Swaps in an antibody Fv modelled against a cupin domain protein

The target was an (S)-ureidoglycine aminohydrolase cupin domain-containing protein from Gammaproteobacteria.

Target sequence: MPVTIDKVVAFSHHPLAPTASEPPPERRFEGTPKQGTANYFTDSTRQLDAGFWESEPGKWHAVSERNEFCYILEGHVRIADEQGNSKDFRKGDAFMIPYGFKGTWQILEFTKKYYVIFVPESR

Starting Fv, with heavy (HC) and light (LC) chains each numbered sequentially: VH: QVQLVQSGAEVKKPGASVKVSCKASGYYFNIYTVHWVRQAPGQGLEWMGEIHPQLGSTNYNEKFNTRVTMTRDTSTSTVYMELSSLRSEDTAVYYCVLNVKFIGMASMFYWGQGTTVTVSS VL: DIQLTQSPSFLSASVGDRVTITCSASTSLLFLEWYQQKPGKAPKLLIYTADFLASGVPSRFSGSGSGTEFTLTISSLQPEDFATYYCHQLHDGRWTFGQGTKLEIK

Folding the sequences together gives this model.
């Protein structure tokens, strides 16, 4: 069966309202950041998700259970490893966080991003 | 404030089917998966499978693949697990477990209270 | 697919003892959970991602390990710690539990 244009998902044409959440207390280092996620696409194998994410300022324990592509639409993100070495990302920056990364996410200004997340399947 | 409330205990005869419900409240579940785990008396925890509530897609443990069906009703925030062709060894407590997949964080798990299913003649 | 083997399966200990439970995986894992379960109750998460303490869990509990070998330690056993303990992995969304370790009062 061919995949036709009706299967092409445009995030901007039919925007989803983000689902609200926040990191639980045991994972927070700073702030109580209110976050939002709008997941626009999940592939049929459930290995790939793509969507929109936003967060108020805060800092929390980061554990990457999936490979994640991030494209920053606005704001300021600092990603640090367990040794404290960090990288900063701002509007227009793209980055990958690989499966297995442990460290911290810090949101220094209200941040919006697109994401694509992929988890390898063992079978 | 996330709560998972399961349907009540069931007593069934061998060969029958049972359908256990799991209703989520205090949360929107369209970005999460729900797992089912059972525990026979005096035994360990056994994973049965998962359902992705938004897509309705499922992933079953091969042990149960021919007998288990997981479904959902997004309008009531409820998922279901149906086990057919029941045997006495299916006597167990059945748990639903919400797996919250958070961006950039480890999974969070919320357990239902459990549903006891007894299969006896 | 992924198998988790706990050791010991049964442990008898006294209040105040230091106890250690191990979990061996059939393949290298980056993430492993530890659960505590008391009779008639749903399992309660103690440790996530091998070494991080879950909310509300006393500091006498700790986790360690990487690769294929993981350890749960209780530094000074309390009366409320007598329970069954399970390790758990969630790789690929397919869950596996260890067979459990029953910890009883001596």

All structures and binding effects described here, however plausible, are predictions and were not measured.

Trial 1 combined HC N59E + HC I103W + LC L30M + LC D92M, and computed binding was essentially unchanged. HC I103 had packed against target W53 and Y115; tryptophan also reached target K113 and I117 and hydrogen-bonded to target E68. LC M92 touched more of the target's C-terminal tail but gave up the aspartate's hydrogen bonds to target S122. Gains and losses may have cancelled, and the starting design was retained.

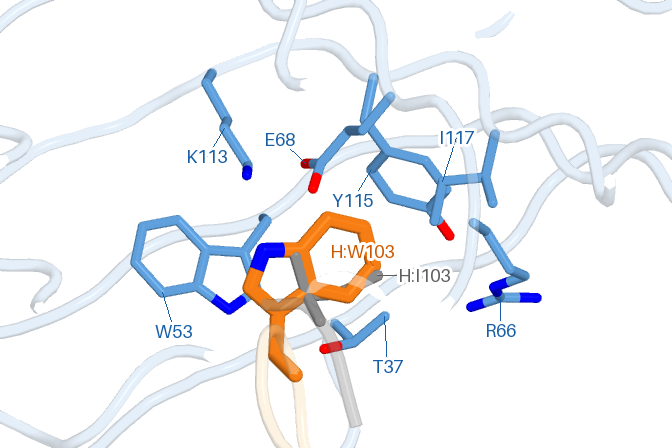
HC I103W near target W53, E68 and Y115, with the old side chain gray, the new one orange and target residues blue. Each close-up shows one of several predicted models, with close polar atoms joined by dashes; the text goes by what most predictions agree on, which may be fewer bonds.

Trial 2, HC N30S + HC G104W + HC A106L + LC L90Y, ranked lower. HC G104 had formed a backbone hydrogen bond with target V63, and HC A106 had rested against the same residue. The variant could not be placed reliably on the target, so its contacts were unknown. Enlarging two small residues in HC CDR3 together may have crowded the interface.

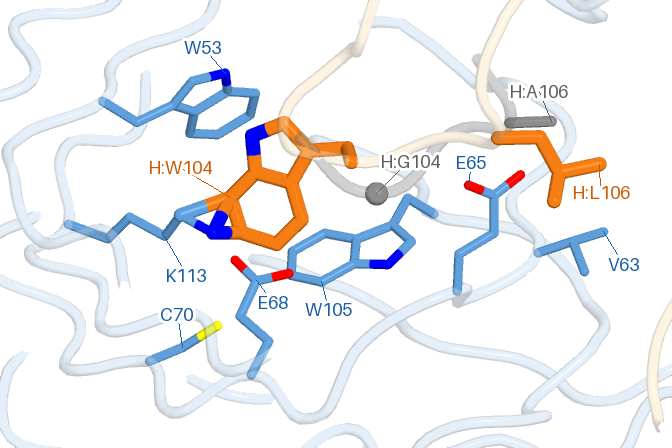
HC G104W + HC A106L with target W53, V63, E65 and W105.

In trial 3, HC N30P + HC G104H + LC G93R, computed binding went up. HC H104 kept the backbone bond to target V63, packed against target W53 and W105, and hydrogen-bonded to target E68 and K113. A compact ring that can both donate and accept hydrogen bonds plausibly suited this partly aromatic, partly charged site. HC P30 met target T37, and LC R93 bonded to the backbone of target T45, so the credit could not be assigned to one swap. This became the best design so far.

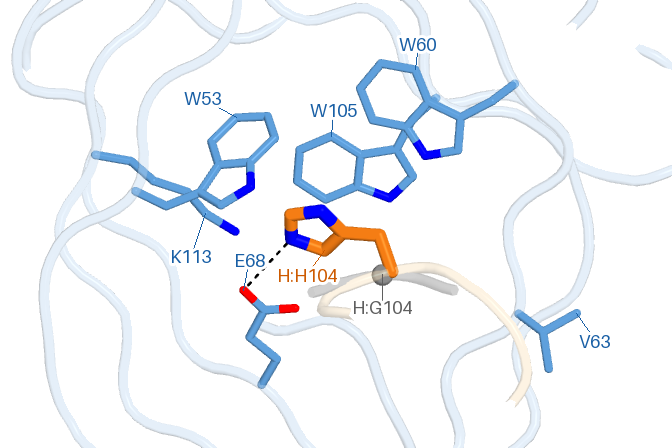
HC G104H among target W53, V63, E68, W105 and K113.

Trial 4 tested HC S57D + LC D92N and ranked about level with the best design so far. At HC 57, a hydrogen bond to target R46 became a salt bridge, while LC N92 lost the aspartate's bond to the backbone of target S122. Target R46 already had an acidic partner in HC E50, so a second may have added little. Neither swap was kept.

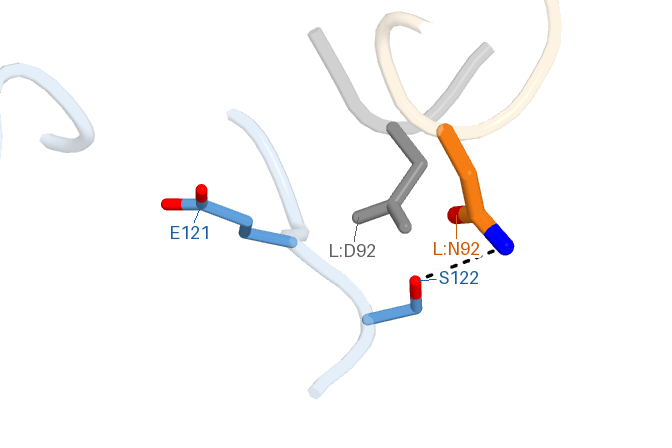
LC D92N beside target E121 and S122.

Trial 5, HC L55D + HC F102Y + HC I103A + HC M105R, was far inferior by the score and was discarded. No dependable binding geometry emerged. HC L55 had packed on target T42 and R46, HC I103 on target W53, Y115 and I117, and HC M105 on target P23, P24, R27 and W60. Shrinking one of these nonpolar side chains and charging the other two probably removed much of that packing.

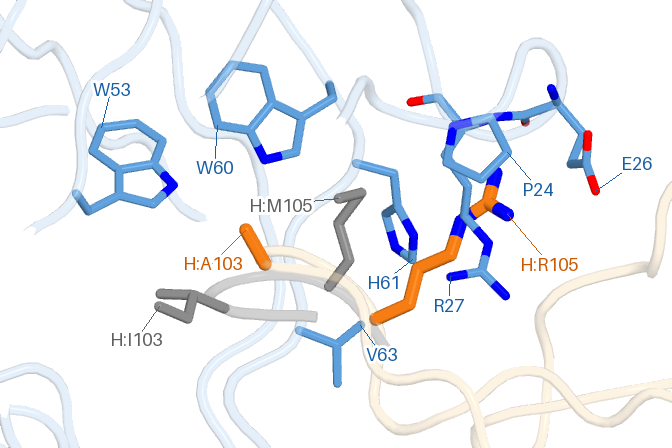
HC M105R + HC I103A, laid onto the earlier design's pose, with target P24, R27, W53 and W60.

Trial 6 introduced HC F29P + HC F102Y + HC M108A + LC F52Y, which together were computed to be strongly favorable. HC P29 packed on target S21, where phenylalanine had made no steady contact, and nearby HC I31 gained target N39 and D49. LC Y52 still lay against target H61 and added hydrogen bonds to it and to target E82. HC Y102 kept its contact with target P24, whereas HC A108 largely withdrew from target P24 and R27. A better-seated HC CDR1 may have contributed, although no swap was isolated. All four were carried forward.

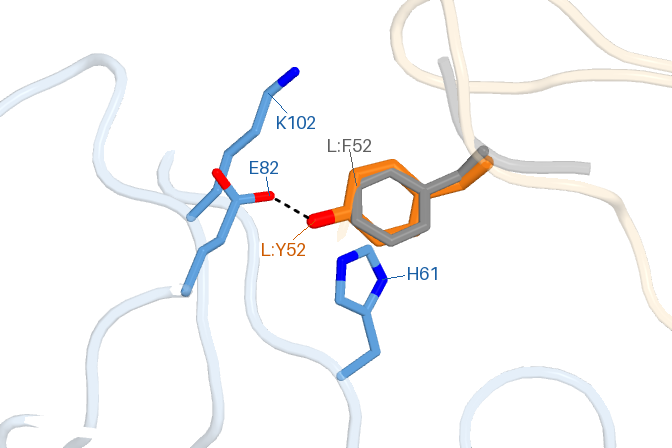
LC F52Y with target H61, E82 and K102.

With HC I31L + LC W95F, trial 7 was more likely to bind, by the model, and became the best design so far. Leucine touched the same target N39 and D49 as isoleucine, and neither residue at LC 95 steadily contacted the target. Elsewhere, HC Y27 met target A20, HC M105 regained a backbone bond to target V63, and LC R93 packed on target R46. The swapped residues' own contacts did not explain the gain, which may have reflected small loop adjustments.

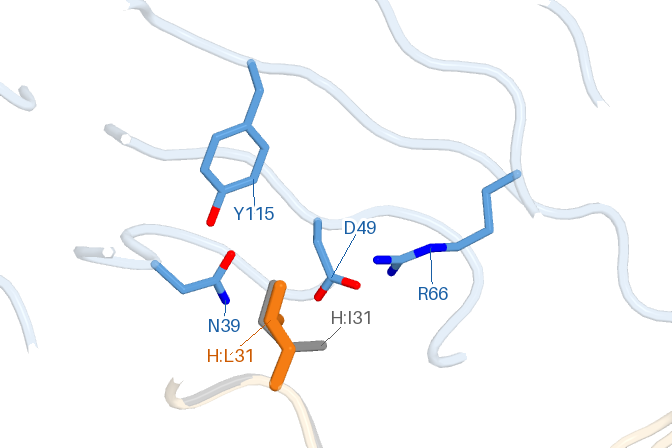
HC I31L near target N39 and D49.

Trial 8 applied HC Y28F + HC P30N + HC H104G + HC A108M, and computed binding went down. Three of these swaps restored starting residues. Glycine at HC 104 kept the backbone bond to target V63 but lost the ring packing and the bonds to target E68 and K113. HC N30 lost target T37, while HC M108 recovered packing on target P24 and R27. The result was consistent with a useful role for the histidine, and the variant was dropped.

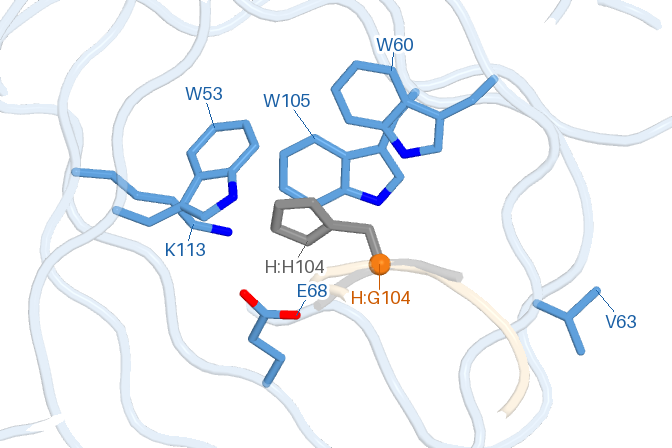
HC H104G with target W53, V63, E68, W105 and K113.

Trial 9, HC E50Q + HC I103R, was computed to be unfavorable and was not kept. Neutral glutamine lost the salt bridge from HC E50 to target R46. HC R103 still packed on target W53 and Y115, but it lost target I117 and brought a positive charge close to target R66. Either the missing attraction or the new repulsion could have been responsible.

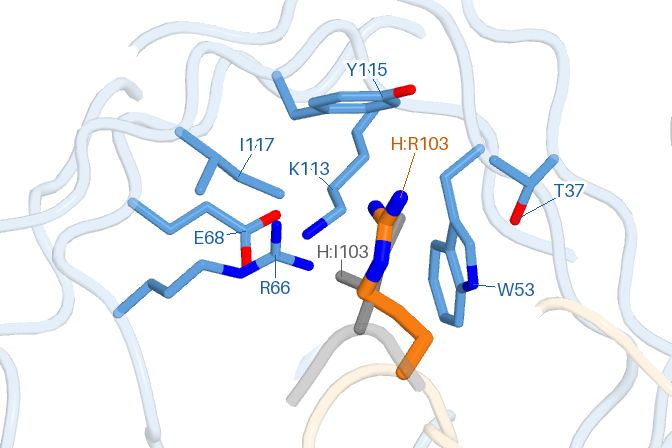
HC I103R near target W53, R66, Y115 and I117.

Trial 10 made the swaps HC P29L + HC A106D + LC T49R and ranked much lower. HC D106 formed a salt bridge with target R27 but also sat close to acidic target E65. LC R49 kept the threonine's contact with target V63 while approaching basic target K102. HC L29 lost target S21, and HC H104 lost its backbone bond to target V63. Like-charge repulsion and disturbed loops probably outweighed the new salt bridge, and the swaps were set aside.

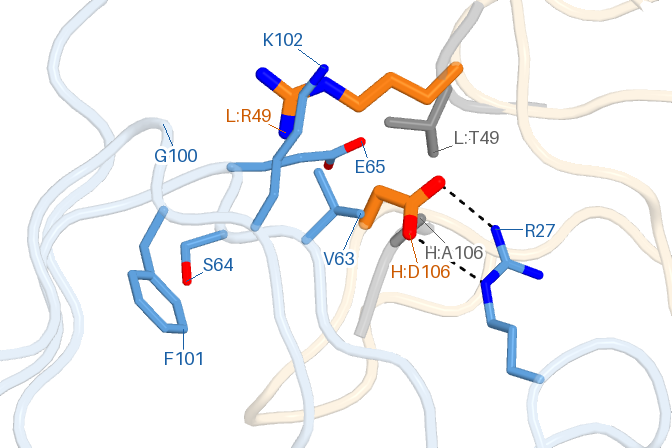
HC A106D + LC T49R with target R27, V63, E65 and K102.

For trial 11, HC H52W + HC Y102L + LC R93Q, computed binding went down sharply, leaving the best design so far in place. HC W52 added target T42 to its contact with target R46, and HC L102 still touched target P24. LC Q93 replaced a like-charge approach to target R46 with hydrogen bonds. HC Y27 lost target A20 and HC L55 lost target R46, but the contacts did not account for so large a drop.

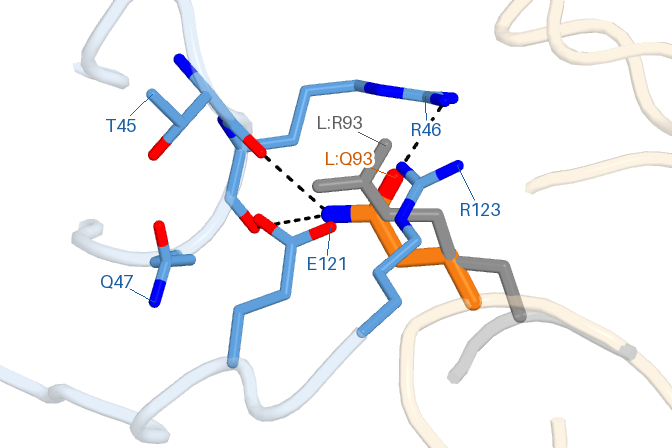
LC R93Q beside target T45 and R46.

Trial 12, HC E50W + LC Y52W, was much less likely to bind, by the model, and was discarded. HC W50 merely packed on target R46, without the salt bridge. LC W52 kept target H61 and reached target F29 and the backbone of target E26. Meanwhile, HC I103 lost target I117 and HC M105 lost its backbone bond to target V63, suggesting that the bulkier rings had shifted the central loop.

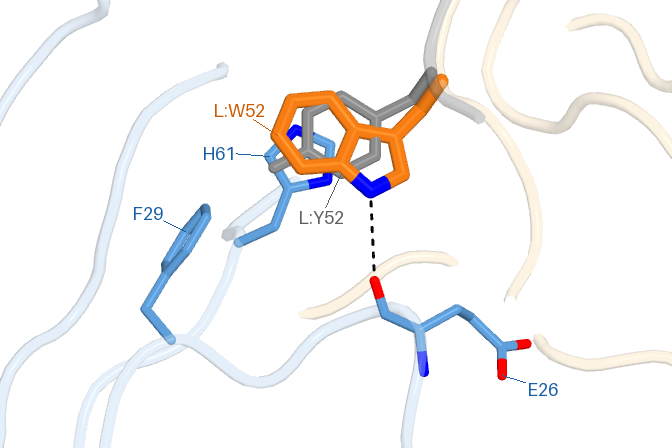
LC Y52W with target E26, F29 and H61.

In trial 13, HC Y28I + HC E50W + HC H104N proved inferior by the score. The salt bridge to target R46 was again absent, and HC 28 only grazed the target before and after. HC N104 retained target W105 and K113 but lost target W53, E68 and the backbone bond to target V63. Asparagine thus appeared to be only a partial substitute for histidine, though the loss at HC 50 could also have explained the result. None of these swaps was kept.

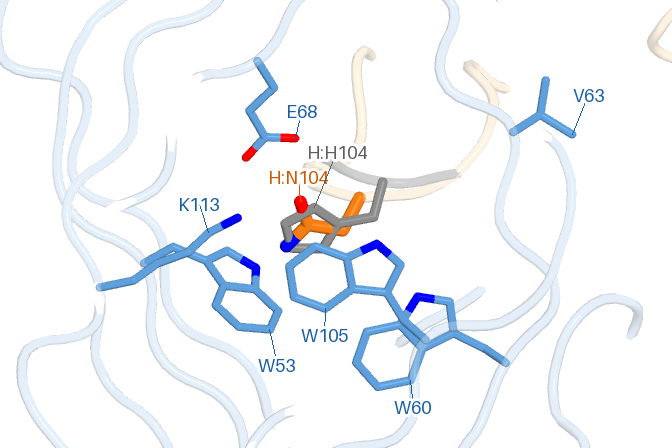
HC H104N among target W53, W60, V63, E68, W105 and K113.

Trial 14, HC Y27F + HC Y28V + HC M105I, was computed to be strongly unfavorable and was dropped. HC F27 extended its packing from target A20 to S21 and E22, while HC V28 remained peripheral. HC I105 touched target P23, R27 and W60 as methionine had, but lacked the backbone bond to target V63. Branching near the backbone may have fitted poorly there, although these modest changes did not fully explain the size of the loss.

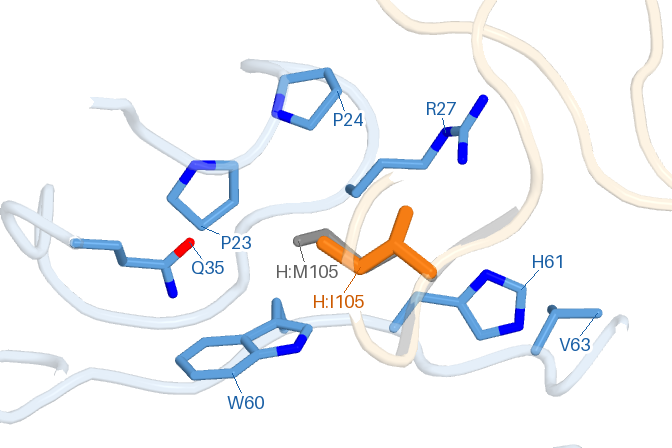
HC M105I near target P23, R27, W60 and V63.

Trial 15 paired LC L30A + LC Y52N and ranked lower. LC A30 still touched target Y99, though with a smaller side chain, and LC N52 hardly reached target H61, against which tyrosine had packed. The backbone bond from HC M105 to target V63 also disappeared. Reduced packing against the two target rings was a plausible cause, and neither swap was retained.

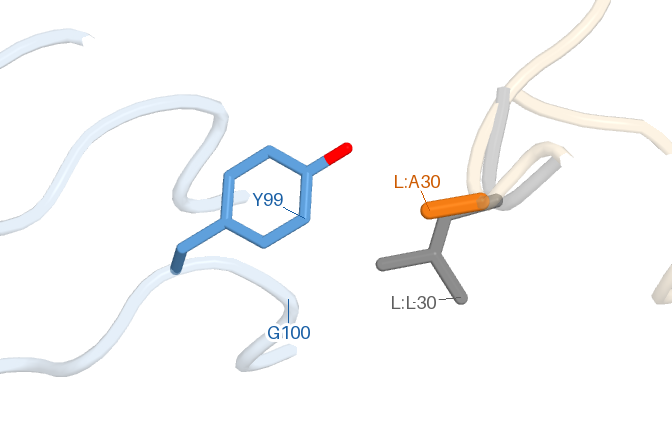
LC L30A beside target Y99 and G100.

The best design overall came from trial 7 and ranked far higher than the start, with a confidently predicted interface. It carried HC F29P + HC N30P + HC I31L + HC F102Y + HC G104H + HC M108A + LC F52Y + LC G93R + LC W95F.

Final sequence: VH: QVQLVQSGAEVKKPGASVKVSCKASGYYPPLYTVHWVRQAPGQGLEWMGEIHPQLGSTNYNEKFNTRVTMTRDTSTSTVYMELSSLRSEDTAVYYCVLNVKYIHMASAFYWGQGTTVTVSS VL: DIQLTQSPSFLSASVGDRVTITCSASTSLLFLEWYQQKPGKAPKLLIYTADYLASGVPSRFSGSGSGTEFTLTISSLQPEDFATYYCHQLHDRRFTFGQGTKLEIK

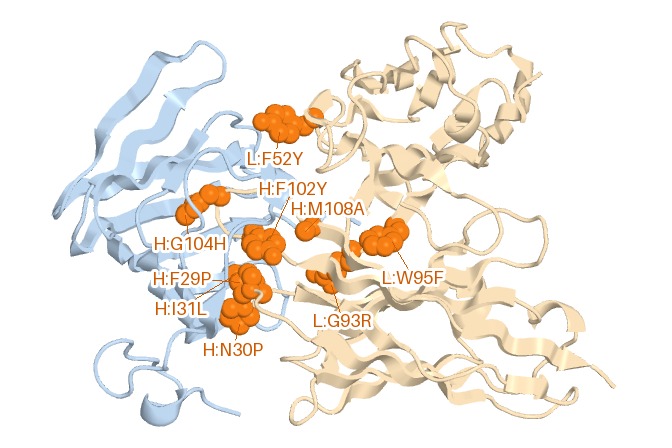
The final complex, with the target pale blue, the binder pale orange and side chains that differ from the start as orange spheres.

Although swaps were only tested in groups, the predictions favored an interface centred on HC CDR3. Its preferred residues were a sizeable nonpolar side chain at HC 103 against target W53, Y115 and I117, histidine at HC 104 bonding to target E68 and K113, methionine at HC 105 against target P23, R27 and W60, and a small neutral residue at HC 106. The backbone of this loop paired with target V63. Around it, the model favored glutamate at HC 50 for target R46, prolines at HC 29 and 30 beside target S21 and T37, leucine at HC 31 against target N39 and D49, and tyrosine at LC 52 against target H61. The predictions argued against losing the HC 50 salt bridge, shrinking or charging the nonpolar contact residues, and adding like charges near target E65, R66 or K102. Extra contacts alone did not reliably raise computed binding.